Interviewer: The target is a peptidase inhibitor family I36 protein from Actinomadura, or possibly one domain of it.

Target sequence: MKLIHKVVVCATGATFVPIGTALPADAAPEHCPSTGYICAYDKPDYNVTGAICGWFNNDRDWSTCGEYSSGTSNMLNKASSVWNKSAGYGEPNNVNLYYNRPSENGGLSAWACIGQGDAWPWLGVRYFSWGPSGSGTGKNLATQDNITGHKWVNNCGDA

Starting minibinder: MIKITFKTPFEEDMDEELRQQRKNIKKNKIIKVIEEEDYVYVKVQNKDGDIFPSLRIKKEKVEVE

The two are predicted to dock like this:
């Protein structure tokens, strides 16, 4: 008679990842006040218990929130989740999220780009880029607690 | 000149989304409106010439003139 560790494995499988329960990563983003906004949250999963900032406009300096804020006035290097709540007609509809505060006249920065309607529940697995051939400060760093500003763009990576 | 009129006359009777939409329309110049079955999409431009994603507004909340 063989000792069956498979009972533990089956229980472990059923215990660890129950198929019949919703995973938090599938939760719909919440608490962004309007379409056309980019929202940033200091907690993962768009958590209402944390702070929220929302922007209709571009903002090169997340040390002050945009048209909407709750629980903070400063999201600089604090965001853990983001939601691009743009929808419907017309560009710009993508958001470059920047590692360095870009200057108004096109200062270069590593960027991560979130598309229309996309929501990122955990910024620890989203990384800054310099594009396919580029290199510089911030490349391949996680965006978690590292976003300083944003711009609405027609195409990801646009200046 | 394109004009959007909100059917809710008092701000305290607006939900947060409608308040934000009204604020952003008041601050900016409307440059395009697209009417669909259930929604109106409003594009605005700020004084510096920047253009932003559309504001999607439930059709019953506004009149387009």
């Amino acid at each position: 008679m063989k000792l069956i560790h498979k009972v533990v494995v089956c229980a472990t499988g059923a215990t660890f990842v129950p198929i019949g329960t919703a995973l938090p990563a599938d939760a719909a983003p919440e608490h962004c006040p309007s379409t056309g906004y980019i929202c940033a949250y200091d907690k993962p999963d768009y958590n209402v218990t944390g702070a929220i900032c929302g922007w209709f406009n571009n903002d090169r300096d997340w040390s002050t929130c945009g048209e909407y804020s709750s629980g903070t006035s400063n999201m600089l290097n604090k965001a853990s989740s983001v939601w691009n709540k743009s929808a419907g007609y017309g560009e710009p509809n993508n958001v470059n999220l920047y590692y360095n505060r870009p200057s108004e006249n096109g200062g270069l920065s590593a960027w991560a780009c979130i598309g229309q309607g996309d929501a990122w529940p955990w910024l620890g697995v989203r990384y800054f880029s310099w594009g396919p051939s580029g290199s510089g400060t911030g490349k391949n760093l996680a965006t978690q607690d590292n976003i300083t500003g944003h711009k609405w763009v027609n195409n990801c990576g646009d200046a | 000149m394109i004009k959007i009129t909100f059917k809710t006359p008092f701000e305290e009777d607006m939900d947060e989304e409608l308040r934000q939409q009204r604020k952003n329309i008041k601050k900016n110049k409307i440059i395009k409106v697209i009417e669909e079955e259930d929604y109106v999409y409003v594009k605005v431009q700020n004084k510096d010439g920047d253009i932003f994603p559309s504001l999607r507004i439930k059709k019953e909340k506004v009149e387009v003139e």

Designer: Every structure and every effect on binding discussed here is computed by a predictive model, not measured.

Interviewer: The first trial changes the binder's Glu36 to Tyr. What happens?

Designer: Predicted affinity is much lower. From its loop, Glu36 lies against the target's Tyr89 and hydrogen-bonds to it. With tyrosine there, the model cannot place the binder reliably. A bulky ring may fit poorly where a flexible chain sat.

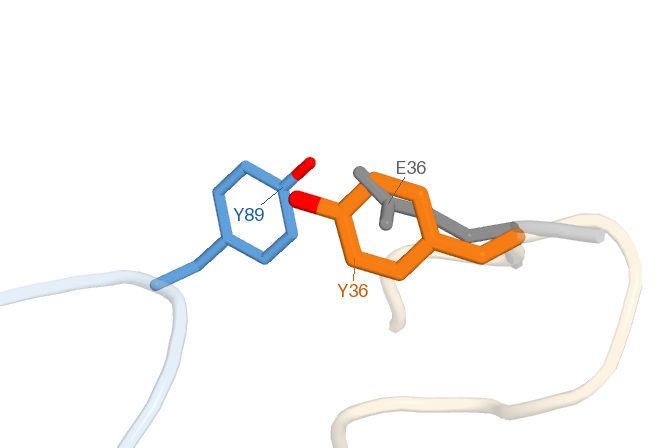
Binder Glu36 to Tyr, overlaid on the earlier pose beside target Tyr89, with the old side chain gray, the new one orange and target residues blue. These views use one predicted model apiece and draw its polar contacts as dashes; the text goes by what most predictions agree on, which may be fewer bonds.

Interviewer: What about Gln20 to His together with Glu36 to Lys?

Designer: The pair is predicted to be tolerated, with no real gain, so the working design stays. In the first helix, His20 keeps glutamine's contacts with target Pro33 and Tyr37, including the hydrogen bond to Tyr37, and also reaches Ser34 and Tyr68. Lys36 still touches target Tyr89 but forms no hydrogen bond. A gain and a loss could be cancelling.

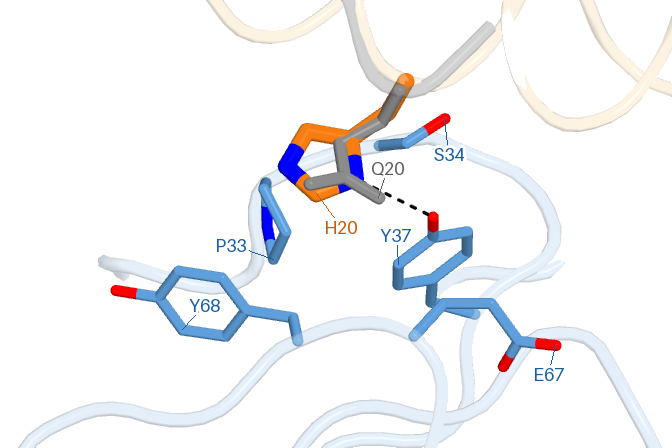
Binder Gln20 to His, with target Pro33, Tyr37 and Tyr68.

Interviewer: And Asn24 to His with Phe52 to Ser?

Designer: That comes out behind in the prediction. Asn24, in the first helix, hydrogen-bonds to target Tyr37 and touches Phe56; histidine does the same while also pressing against Tyr37 and Glu67. In the binder's loop, Ser52 gives up phenylalanine's contact with target Asn57 but hydrogen-bonds to the backbone of Phe56. Binder Glu17 and Gln20 lose some packing. This trial cannot say which change is responsible.

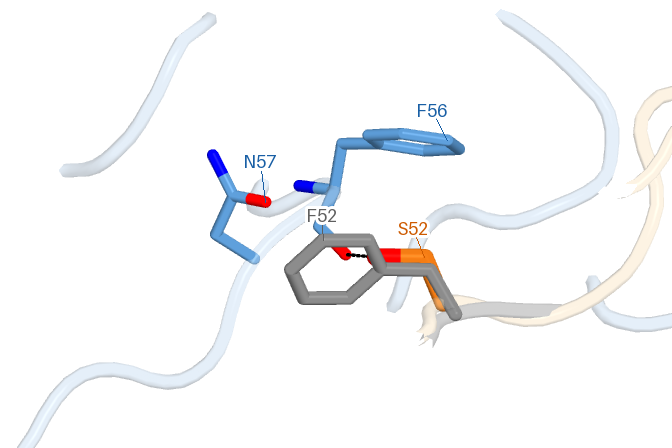
Binder Phe52 to Ser near target Phe56 and Asn57, with the old binder overlaid on the new pose.

Interviewer: Suppose Asn24 to His is paired with Glu63 to Lys.

Designer: Predicted affinity decreases sharply, and no dependable complex emerges. Binder Glu63, in the last strand, has no lasting contact with the target, so suspicion falls on position 24, though the charge reversal could act indirectly.

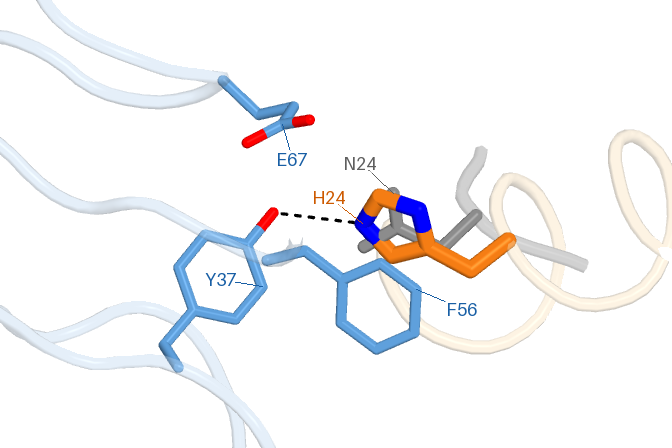
Binder Asn24 to His, with target Tyr37, Phe56 and Glu67.

Interviewer: What does Asn24 to His do alone?

Designer: It is predicted to be severely damaging, again leaving the binder's placement uncertain. So histidine is enough to cause a large loss. I infer that the space by target Tyr37 and Phe56 suits a small amide better than a ring.

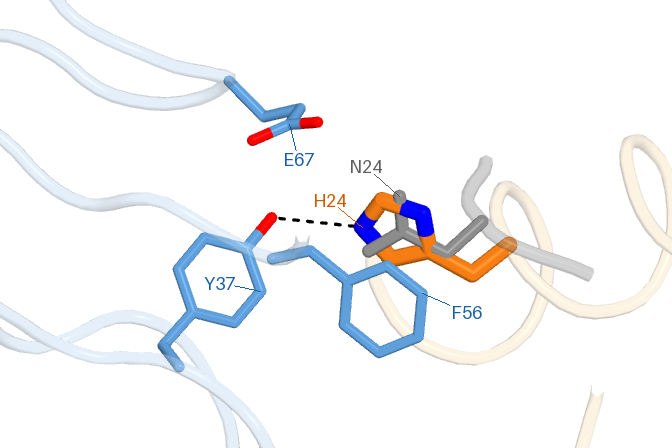
Binder Asn24 to His, beside target Tyr37, Phe56 and Glu67.

Interviewer: How do Glu17 to Lys and Gln21 to Leu fare?

Designer: They come out far behind in the prediction. Both sit in the first helix, where Glu17 rests on target Pro33 and Ser34, and Gln21 just grazes Ser34 and Thr35. Reversing a charge or removing a polar group might disturb this patch, but the variant has no trustworthy pose to examine.

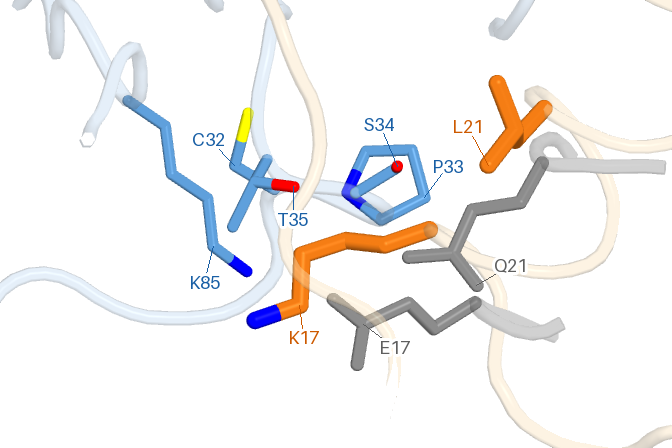
Binder Glu17 to Lys and Gln21 to Leu, overlaid on the earlier pose near target Pro33, Ser34 and Thr35.

Interviewer: Next is Lys27 to Ala with Leu55 to Ser.

Designer: Predicted affinity is far lower, and the model settles on no clear arrangement. Lys27, in the first helix, only brushes target Glu67, whereas Leu55, in the fourth strand, lies against target Phe56. Losing that hydrophobic contact is a plausible cause, although losing a positive charge near Glu67 could contribute.

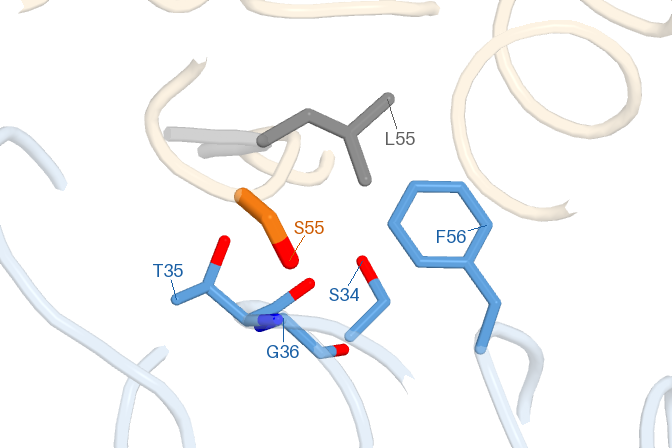
Binder Leu55 to Ser, overlaid on the earlier pose near target Thr35, Gly36 and Phe56.

Interviewer: What about Phe52 to Trp?

Designer: Predicted affinity decreases steeply. The binder's phenylalanine sits against target Phe56 and Asn57, while the tryptophan variant cannot be positioned with confidence. The larger ring may need more room than this loop has.

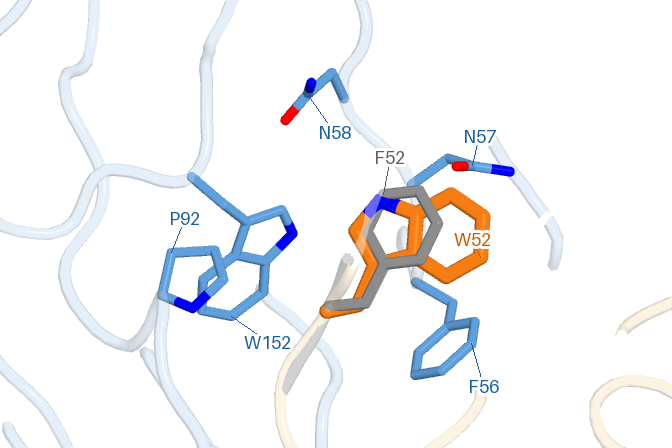
Binder Phe52 to Trp, with target Phe56, Asn57 and Trp152.

Interviewer: And Phe52 to Ser with Ser54 to Ala?

Designer: Predicted affinity is higher, and this becomes the working design. Ser52 again touches target Phe56 and hydrogen-bonds to its backbone. In the same loop, Ala54 gives up serine's hydrogen bond to the backbone of target Tyr89 and barely meets the surface. Binder Pro53 now reaches target Gly36, and binder Gln20 bonds to the backbone of target Glu67. Smaller side chains may let the loop settle better, but neither change is tested alone.

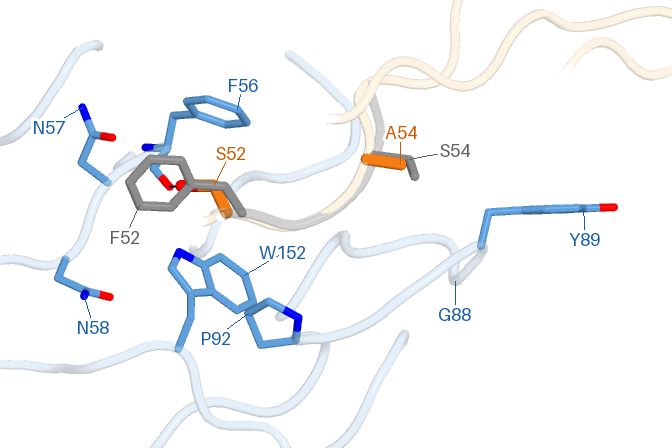
Binder Phe52 to Ser and Ser54 to Ala, with target Phe56, Asn57, Gly88 and Tyr89.

Interviewer: From there, what do Asn46 to Glu and Asp50 to Glu do?

Designer: Predicted affinity is lower. Both are loop positions. Glu46 keeps asparagine's hydrogen bond to target Asn57 and packs against it, and Glu50 bonds to target Asn58, which aspartate hardly reached. These added contacts do not explain the loss.

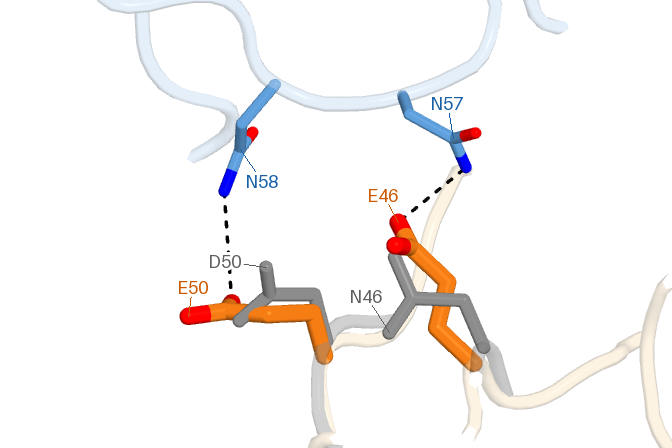
Binder Asn46 to Glu and Asp50 to Glu, with target Asn57 and Asn58.

Interviewer: How about Asn24 to Glu with Glu65 to Asp?

Designer: The pair comes out well behind in the prediction. Glu24 keeps the hydrogen bond to target Tyr37 and the contact with Phe56, but brings a negative charge close to target Glu67. Binder Gln20 and Lys23 both lose their bonds to that residue's backbone. Position 65, in the last strand, makes no steady target contact either way, so repulsion at 24 seems the likelier cause.

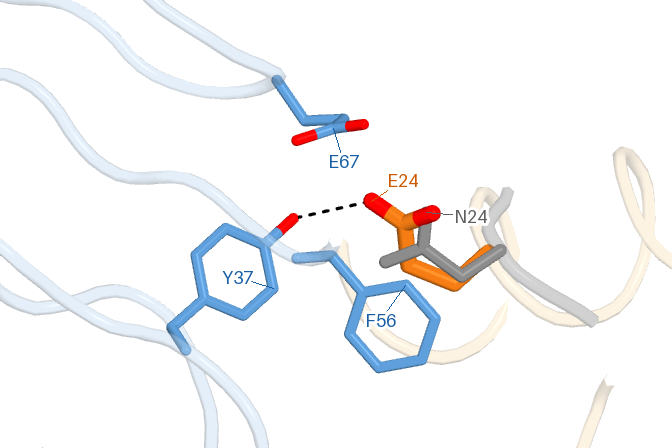
Binder Asn24 to Glu, with target Tyr37, Phe56 and Glu67.

Interviewer: And if Asn24 to Glu comes with Leu55 to Tyr?

Designer: That is predicted to be very damaging, with no reliable complex. Both original binder residues touch target Phe56. Tyrosine might crowd it, but Glu24 is already suspect, so this says little about position 55 itself.

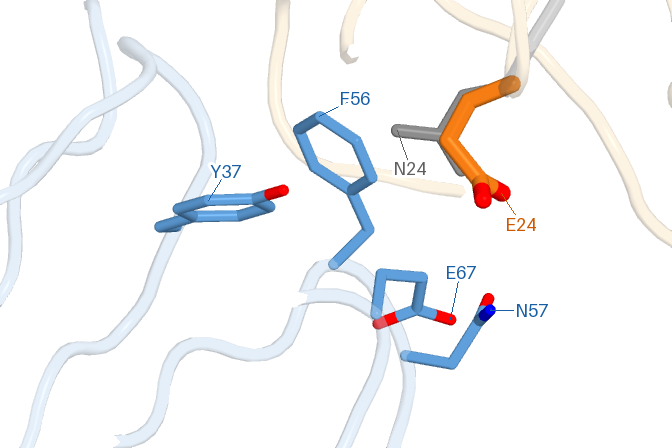
Binder Asn24 to Glu, near target Tyr37, Phe56, Asn57 and Glu67.

Interviewer: What follows from Asp50 to Lys with Pro53 to Leu?

Designer: Predicted affinity is much lower, and the binding arrangement becomes uncertain. Binder Asp50 only skims target Asn58, but Pro53 nestles against target Gly36, Ser86 and Trp152. Proline probably both fits that spot and stiffens the loop, though the lysine may share the blame.

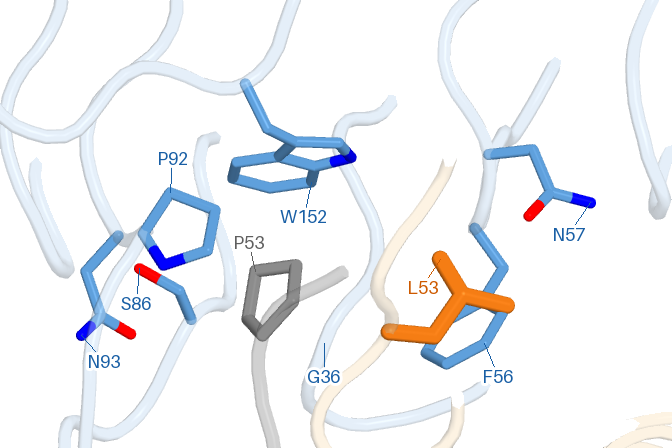
Binder Pro53 to Leu, overlaid on the earlier pose among target Gly36, Ser86 and Trp152.

Interviewer: What about Gln20 to His alone?

Designer: Predicted affinity increases, and His20 joins Ser52 and Ala54 in the working design. It keeps the contact with target Pro33 and the packing and hydrogen bond with Tyr37, and trades the bond to Glu67's backbone for contact with Tyr68. A flat, polar ring plausibly suits these tyrosines. Binder Glu16 also reaches target Pro33, and Glu17 bonds to the backbone of target Thr35. The earlier neutral result could reflect either Lys36 or the original loop.

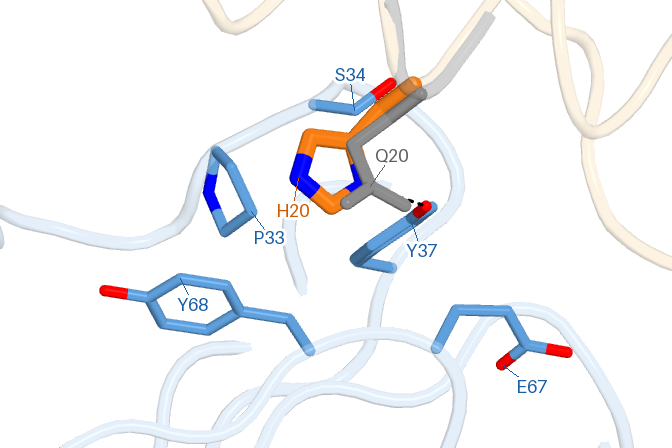
Binder Gln20 to His, with target Pro33, Tyr37, Glu67 and Tyr68.

Interviewer: How does Asn24 to His behave in this setting?

Designer: It comes out far behind in the prediction. His24 retains asparagine's hydrogen bond to target Tyr37 and its contact with Phe56, and adds packing against Tyr37 and Glu67. Crowding is possible, but the contacts alone do not account for the drop.

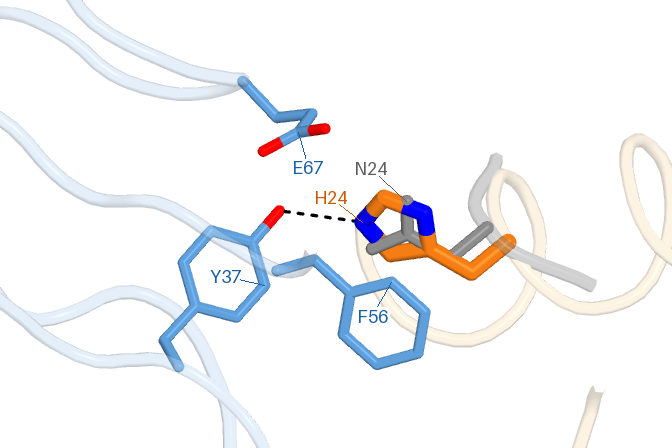
Binder Asn24 to His, among target Tyr37, Phe56 and Glu67.

Interviewer: And Asn24 to Glu with Lys43 to Tyr?

Designer: Predicted affinity decreases greatly, and the model finds no convincing placement. Lys43, in the third strand, touches target Gly90 and hydrogen-bonds to the backbone of Glu91. Tyrosine may not reproduce that, but its effect cannot be separated from that of Glu24.

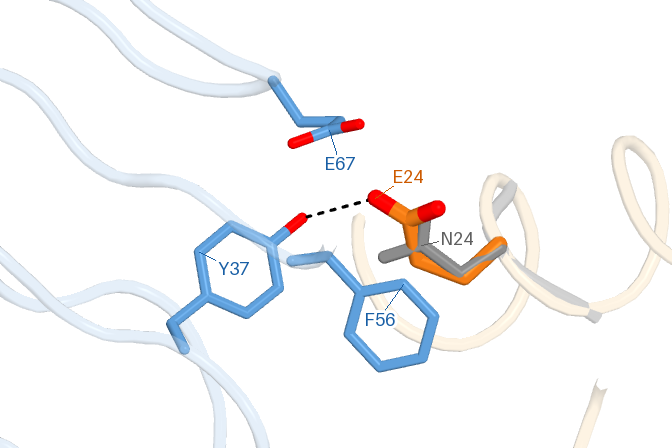
Binder Asn24 to Glu, beside target Tyr37, Phe56 and Glu67.

Interviewer: What does Ile34 to Thr do?

Designer: It is predicted to be tolerated, with affinity about level, so the working design keeps isoleucine. From the second strand, either residue touches target Tyr89, perhaps because both have a similar branched shape. Binder Glu36 regains a hydrogen bond to Tyr89, while binder Lys43 loses contact with target Gly90.

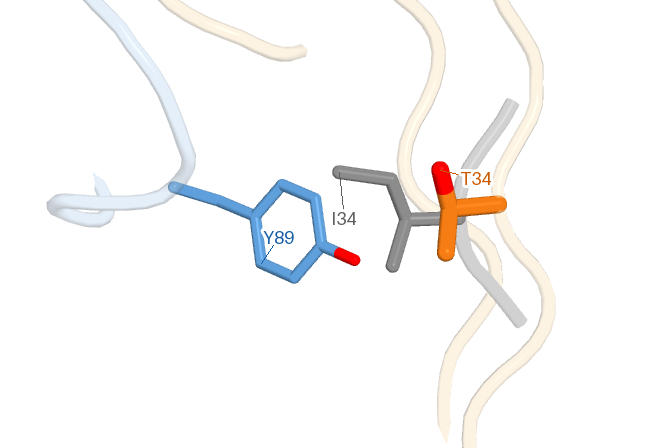
Binder Ile34 to Thr, with target Tyr89.

Interviewer: Which design is best overall?

Designer: The one carrying Gln20 to His, Phe52 to Ser and Ser54 to Ala. Its predicted affinity is far higher than the starting design's, and its interface is modelled with confidence.

Final sequence: MIKITFKTPFEEDMDEELRHQRKNIKKNKIIKVIEEEDYVYVKVQNKDGDISPALRIKKEKVEVE

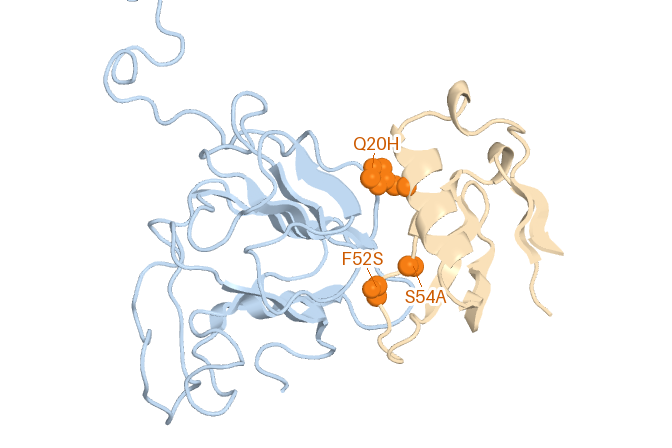
The whole final complex, with the target pale blue, the binder pale orange and the side chains that differ from the start as orange spheres.

Interviewer: So what does this target want from a binder?

Designer: The predictions favor a helix lying across target Pro33, Tyr37, Glu67 and Tyr68, with histidine at binder position 20 and a small, neutral asparagine at 24, both hydrogen-bonding to Tyr37. Binder Glu17 meets target Pro33 through Thr35, and Lys23 and Lys27 engage target Glu67, the latter through a salt bridge.

They also favor a compact binder loop, with Ser52 bonding to the backbone of target Phe56, Pro53 against target Trp152, and alanine at 54. Binder Val44 and Leu55 give Phe56 hydrophobic partners. Target Tyr89 is covered by binder Ile34, Glu36 and Tyr41, with threonine acceptable at 34, while binder Lys43 reaches the backbone of target Glu91.

They disfavor histidine at binder position 24, tyrosine at 36 and tryptophan at 52, and probably a negative charge at 24, next to target Glu67. Replacing binder Glu17, Lys43, Pro53 or Leu55 looks risky too, although those losses all come from paired changes.